Interviewer: The target is glycerol-3-phosphate cytidylyltransferase, with this sequence: MKKVITYGTFDLLHWGHIHLLKRAKALGDYLIVAISSDEFNRIKHKEAYHSYEHRKLIIEAIRYVDEVIPENNWEQKRDDIEKYGIDVFVMGDDWEGEFDFLKDVCEVVYLPRTEGISTSQIKDELK

The starting binder is: QSDEEEAAQLREYLEILAEVIRRLERFQAEGGDSPGTRRLLAFFRGLYAEAMEQYREVVARRQ

In silico complex, binder last:
């Protein structure tokens, strides 16, 4: 079983998030999504519109997502890869290169922006 | 990106939004009703309506 993980706040879900999750799932058999906990957002001085409970509920309802875990700190990514047996670490290409330090423990993939959407919204608080 | 690809993306988006809405409605009925839950339902119903309008426009352009 090939396991994929991706990280984010996922506060105001939109078209681009769904396409990211679809493409991330396609890289393996099992997709884990790590969602910033409310406490971690507070530490980051970031306010999400929706609670972790609500954000988790929404992401879990998406057909491509197999498991949701909390992201509680900046350092947990390597521990998560080891704990869950992650084969592929995926982020959007806005993060290109930023997670290359993980290449010693798994494959690291950056996915390009989804361009085919005729309308987009500005998500100031999301990323 | 072609109109056919855009229409397919919008159909998939509509399906996923519908699933999210159904999950939130179930959560609401199972004791999860709150102002936060209601705001989320309004938000996703709004996204669904907007996506549906865009879908209809794309389909009309293909004709």
């Amino acid at each position: 079983m090939k396991k994929v993980i991706t990280y984010g706040t996922f506060d105001l879900l939109h078209w681009g998030h769904i396409h990211l999750l679809k493409r991330a799932k396609a890289l393996g058999d099992y997709l884990i999504v790590a969602i910033s906990s409310d406490e971690f957002n507070r530490i980051k001085h970031k306010e999400a519109y929706h609670s972790y409970e609500h954000r988790k509920l929404i992401i879990e309802a998406i057909r491509y997502v197999d498991e949701v875990i909390p992201e509680n700190n900046w350092e947990q990514k390597r521990d998560d890869i080891e704990k869950y047996g992650i084969d592929v670490f995926v982020m959007g290409d806005d993060w290109e290169g930023e997670f290359d330090f993980l290449k010693d423990v798994c494959e690291v993939v950056y996915l390009p922006r989804t361009e085919g959407i005729s309308t987009s919204q500005i998500k100031d608080e999301l990323k | 990106q072609s109109d056919e690809e855009e229409a397919a993306q919008l159909r998939e988006y509509l399906e996923i939004l519908a699933e999210v809405i159904r999950r939130l409605e179930r959560f609401q009925a199972e004791g999860g009703d709150s102002p936060g839950t209601r705001r989320l339902l309004a938000f996703f119903r709004g996204l669904y309506a907007e996506a549906m309008e865009q879908y209809r426009e794309v389909v009309a352009r293909r004709q």

Designer: Every effect described here rests on a prediction of the interface, so structures and outcomes alike are computed, not measured.

Interviewer: Does I16F/F44Y improve predicted binding over the starting template?

Designer: No, it is a large regression. The binder's Phe16 keeps target Ile18 and Ile62 but trades Tyr64 for Ala61, and its Tyr44 keeps target Ile58 but loses Leu13. The salt bridge from binder Glu19 to target Arg63 also goes. Larger side chains may fit this hydrophobic patch poorly, though the round cannot separate the replacements.

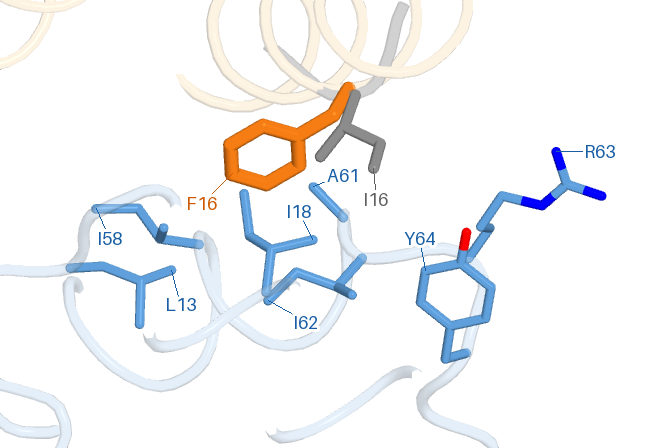
I16F is shown near target Ile18, Ala61, Ile62 and Tyr64, with the old side chain gray, the new one orange and target residues blue. Only one of the repeated predictions is pictured each time, with dashes for its possible hydrogen bonds; some don't hold up in repeat predictions, and the text doesn't count them.

Interviewer: What happens to binding with Q1Y?

Designer: It is predicted to go down. Gln1, in a loop at the binder's tip, only grazes target Gly116, and tyrosine finds no lasting partner. The contacts don't explain the drop.

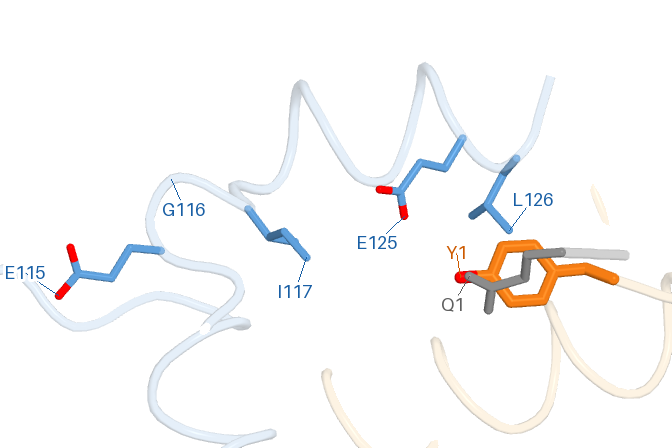
Q1Y is shown with target Glu115, Gly116 and Ile117.

Interviewer: Does E6R/E12Q show enhanced affinity over the template?

Designer: No, predicted affinity is greatly diminished. In the template's first helix, Glu6 brushes target Ser118, while Glu12 forms a salt bridge with target Lys22 and a hydrogen bond to Tyr64. The variant cannot be placed reliably, so its contacts are unknown. Losing the negative charge beside Lys22 is one plausible cause, but Arg6 may contribute.

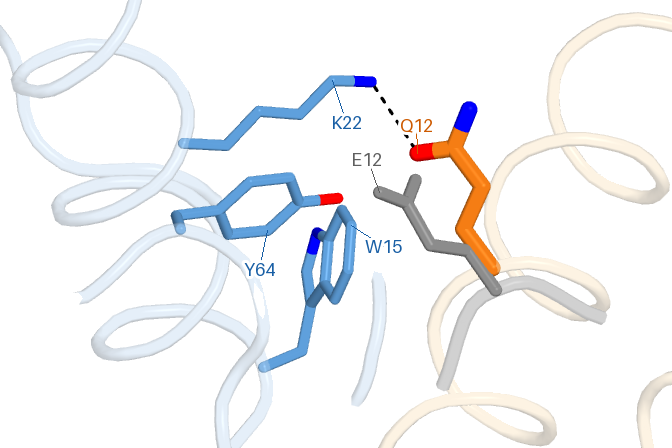
E12Q is shown with target Trp15, Lys22 and Tyr64.

Interviewer: Is Y13A/I16M an improvement?

Designer: No, a large predicted regression. Binder Tyr13 normally rests against target Trp15 and Ile18, and binder Ile16 against target Ile18, Ile62 and Tyr64. No trustworthy arrangement emerges for the variant. Alanine removes a broad aromatic surface and methionine replaces a branched side chain with a flexible one, so either could hurt.

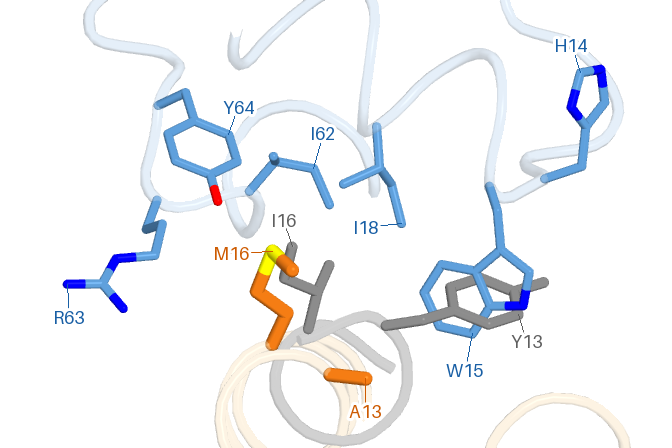
Y13A/I16M is shown with target Trp15, Ile18, Ile62 and Tyr64.

Interviewer: What does T37N do to binding?

Designer: It is expected to fall. Thr37, on the binder's second helix, hydrogen bonds to target His54, whereas asparagine hardly reaches it. Binder Glu19 and Arg23 also lose their links to target Arg63 and Leu57, respectively. Polarity alone seems insufficient without the geometry for that bond.

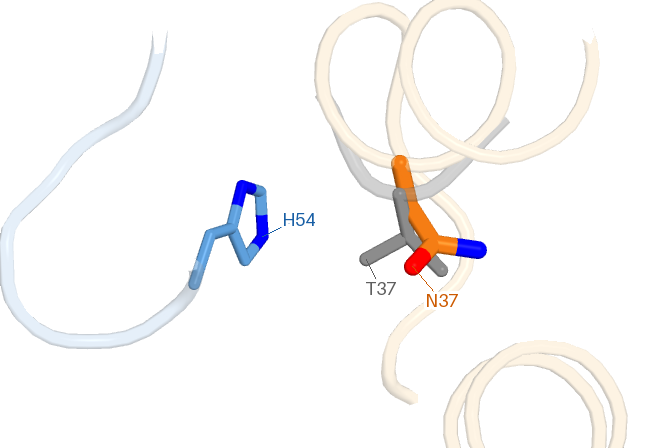
T37N is shown with target His54.

Interviewer: Does L40F/F43M enhance affinity?

Designer: No, modelled affinity is diminished. Binder Phe40 meets the same target residues as leucine: His50, His54 and Ile58. Binder Met43 settles against target Leu12 and His50, where phenylalanine only skimmed Leu13. However, the first helix loses contacts with target Ile62, Arg63 and Leu57, so the altered second helix may push it out of place.

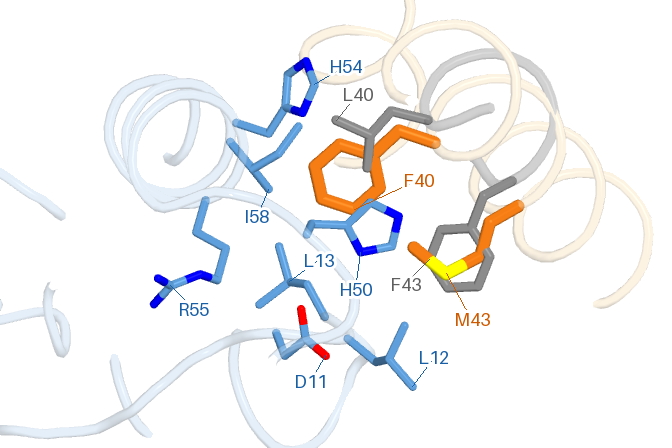
L40F/F43M is shown with target Leu12, Leu13, His50, His54 and Ile58.

Interviewer: Does V20L represent an improvement?

Designer: No, predicted binding is neither better nor worse. The longer side chain on the first helix keeps target Ile58 and adds Ala61. Elsewhere, binder Tyr13 gains a hydrogen bond to the backbone of target Trp15, while binder Thr37 loses its bond to target His54. Such gains and losses appear to cancel.

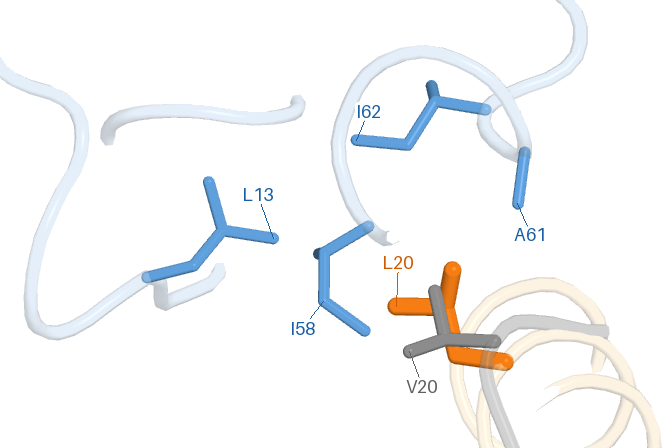
V20L is shown with target Ile58 and Ala61.

Interviewer: What happens to binding with L40V?

Designer: It is predicted to rise sharply, and this variant becomes the template. Valine touches target His50, His54 and Ile58, just as leucine does. Binder Leu24 now reaches target Ile58, while binder Arg23 leaves target Leu57. My inference is that a shorter side chain lets the helices seat more comfortably, though the contacts change little for so large an effect.

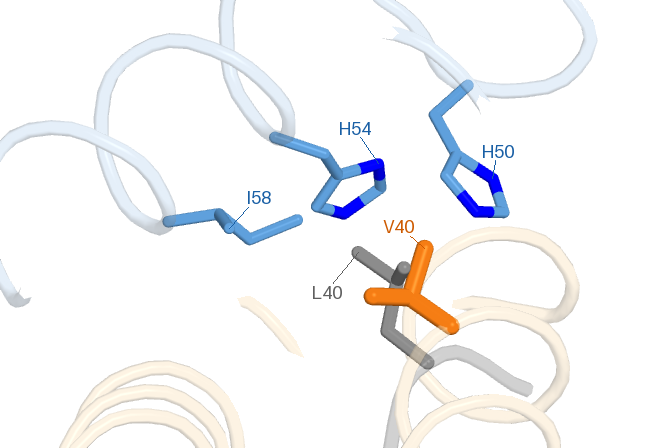
L40V is shown with target His50, His54 and Ile58.

Interviewer: Does E53R show enhanced affinity over this template?

Designer: No, computed affinity is comparable, so the template stays. Neither glutamate nor arginine at this second-helix position holds a contact with the target, which probably explains why reversing the charge is tolerated.

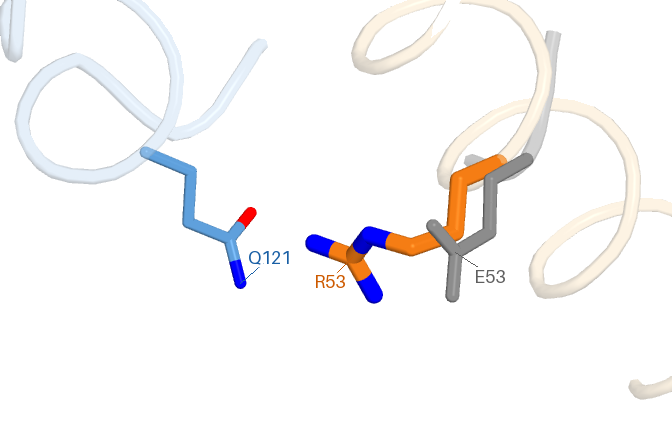
E53R is shown with target Gln121.

Interviewer: Is I16W an improvement?

Designer: No, a large regression in predicted binding. Tryptophan keeps target Ile18 and Ile62, loses Tyr64, and adds Leu13, Ile58 and Ala61, with a hydrogen bond to the Ile58 backbone. Yet binder Glu15 loses its salt bridge to target Arg63, and binder Leu24 comes off target Ile58. The big ring seems to make its own contacts at its neighbours' expense.

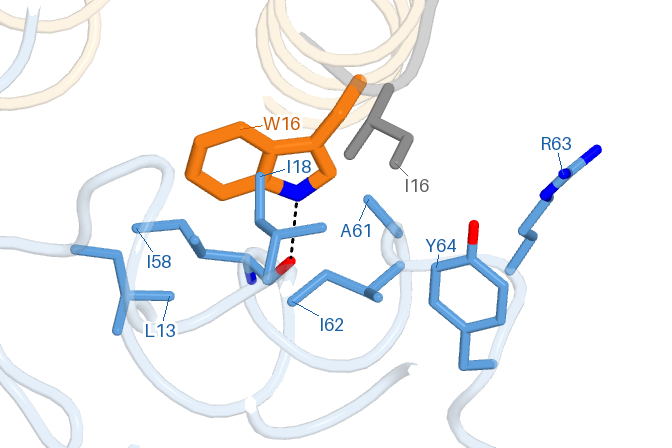
I16W is shown with target Leu13, Ile18, Ile58, Ala61 and Ile62.

Interviewer: How does binding respond to R23A/F44Y?

Designer: It is expected to stay put. Binder Arg23 rests on target Ala61, which alanine only grazes. Binder Tyr44 keeps target Leu13 and Ile58, adds His50, and hydrogen bonds to the backbones of Asp11 and Leu13. The replacements may offset each other, or both may matter little. Tolerance of Tyr44 here hints that Phe16 is the greater problem in the first round, although the templates differ.

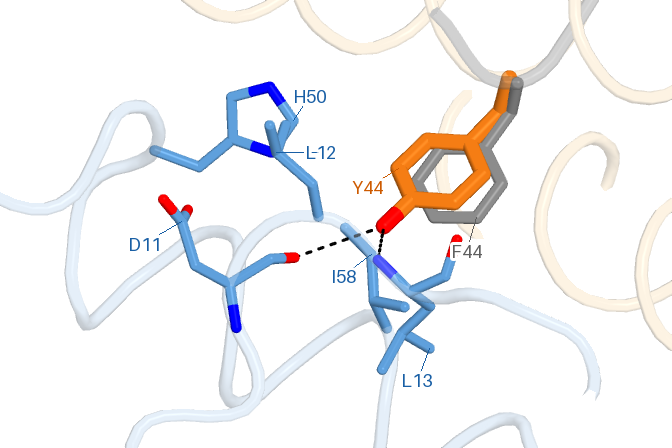
F44Y is shown with target Asp11, Leu13, His50 and Ile58.

Interviewer: Does E15P enhance affinity?

Designer: No, it is predicted to be comparable. Proline gives up the salt bridge from binder Glu15 to target Arg63, but binder Glu12 picks up that arginine and may compensate. Proline usually strains a helix, yet no net cost shows here.

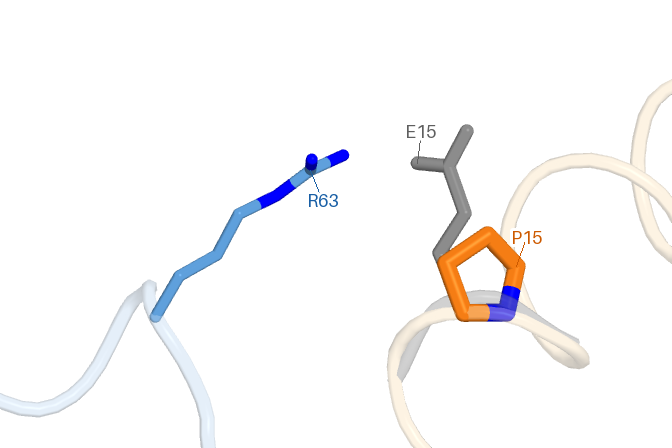
E15P is shown with target Arg63.

Interviewer: Does F43Y/L47Q represent an improvement?

Designer: Yes, predicted binding improves, and both replacements join Val40 in the template. Binder Phe43 lies against target Leu12. Tyrosine keeps that contact, adds target His50 and Leu126, and hydrogen bonds to the backbones of Leu12 and Leu13. Binder Leu47 leans on target Ile122, whereas glutamine only brushes it, His14 and Thr119. A hydroxyl suits the exposed backbone of a loop and may explain the gain, but neither replacement is tested alone.

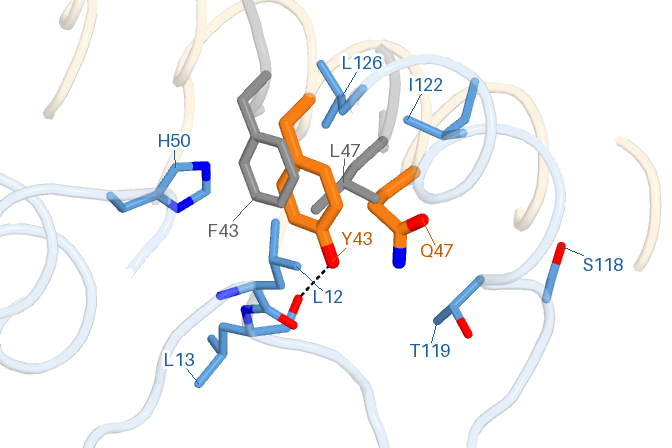
F43Y/L47Q is shown with target Leu12, Leu13, His50, Ile122 and Leu126.

Interviewer: What happens to binding with L24F/V40K?

Designer: It is predicted to fall steeply. Binder Phe24 keeps target Ile58 but swaps Leu57 for His54, while binder Lys40 still meets target His50 and His54. The hydrogen bonds from binder Thr37 to target His54 and from binder Tyr43 to target Leu12 disappear. Crowding near the histidines, or a partly buried charge, could be responsible.

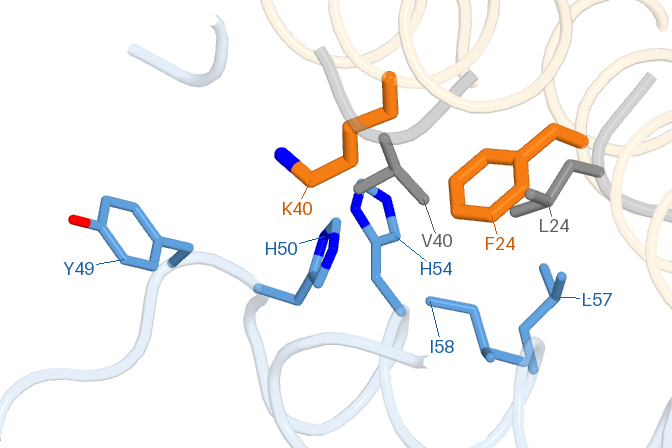
L24F/V40K is shown with target His50, His54, Leu57 and Ile58.

Interviewer: Does Q54E show enhanced affinity over the template?

Designer: No, modelled affinity is comparable. Binder Gln54 skims target Ile117 and Ser118, whereas glutamate sits against Ser118 and hydrogen bonds to Thr119 through both its backbone and side chain. Those bonds may only repay the cost of displacing water.

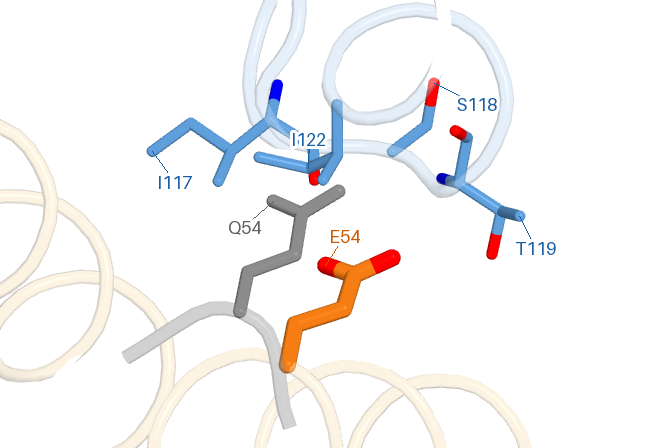
Q54E is shown with target Ile117, Ser118 and Thr119.

Interviewer: Is E19R an improvement?

Designer: No, computed binding is neither better nor worse. Either side chain at this first-helix position makes only glancing contact with target Ala61. Target Arg63 switches its salt bridge from binder Glu15 to Glu12, again suggesting that its partner can vary.

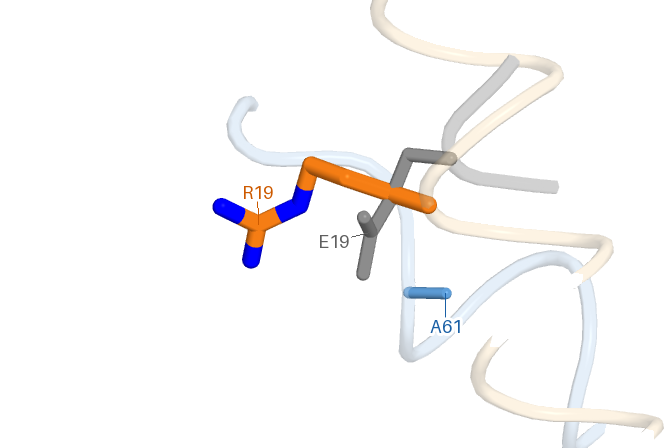
E19R is shown with target Ala61.

Interviewer: What does R23K do to binding?

Designer: It is expected to hold steady. Lysine keeps arginine's contact with target Ala61, adds Leu57 and forms a salt bridge with Glu60. Binder Glu19 pairs with target Arg63, while binder Leu24 loses target Leu57. The added charge pairs may be too exposed to water to count for much.

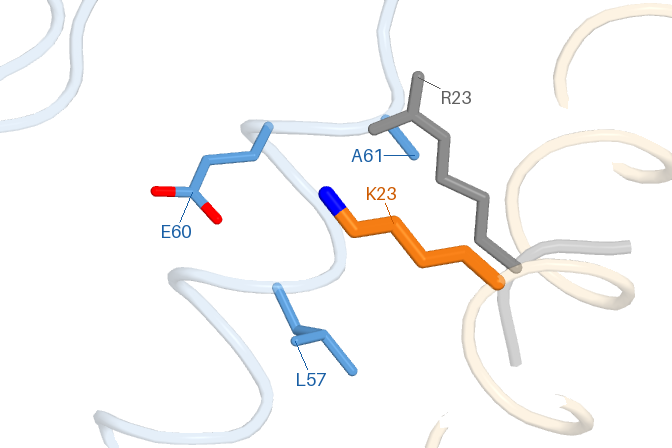
R23K is shown with target Leu57, Glu60 and Ala61.

Interviewer: Does E50L enhance affinity?

Designer: No, predicted affinity is comparable. Glu50, on the binder's second helix, lightly touches target Thr119, Ser120 and Ile122, and leucine just grazes target Glu125. It apparently finds no hydrophobic pocket to fill.

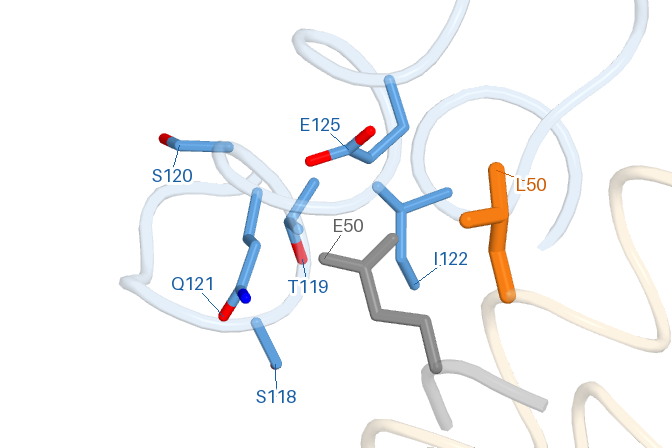
E50L is shown with target Thr119, Ser120, Ile122 and Glu125.

Interviewer: Which design ranks highest overall?

Designer: L40V/F43Y/L47Q, which has a confidently modelled interface and is predicted to bind far better than the start. Its sequence is: QSDEEEAAQLREYLEILAEVIRRLERFQAEGGDSPGTRRVLAYFRGQYAEAMEQYREVVARRQ

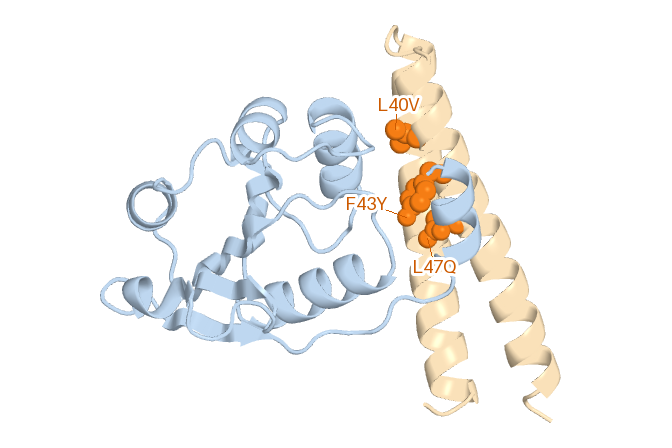
The whole final complex is shown with the target pale blue, the binder pale orange and the L40V/F43Y/L47Q side chains as orange spheres.

Interviewer: So what does this target want from a binder?

Designer: The predictions favor closely fitted hydrophobic side chains with a few well-placed polar groups. On the binder's first helix, that means aromatic Tyr13 against target Trp15 and Ile18, branched Ile16 against target Ile18, and Val20, Leu24 and Phe27 along target Leu57 and Ile58. An acidic residue at binder position 12, facing target Lys22 and Tyr64, also looks worth keeping, though it and Tyr13 change only alongside other replacements.

On the second helix, they favor Thr37 bonding to target His54, a compact valine at binder position 40 beside target His50 and His54, and an aromatic ring at binder position 44 on target Leu13 and Ile58. Binder Tyr43, reaching the backbone of target Leu12 and Leu13, is favored in combination with binder Gln47.

They argue against bulky rings at binder position 16, long or large side chains at 40, asparagine at 37 and, for unclear reasons, tyrosine at 1. Binder positions 15, 19, 20, 23, 50, 53 and 54 tolerate the replacements tried without benefit, so extra contacts there deserve less attention than the fit at the centre of the interface.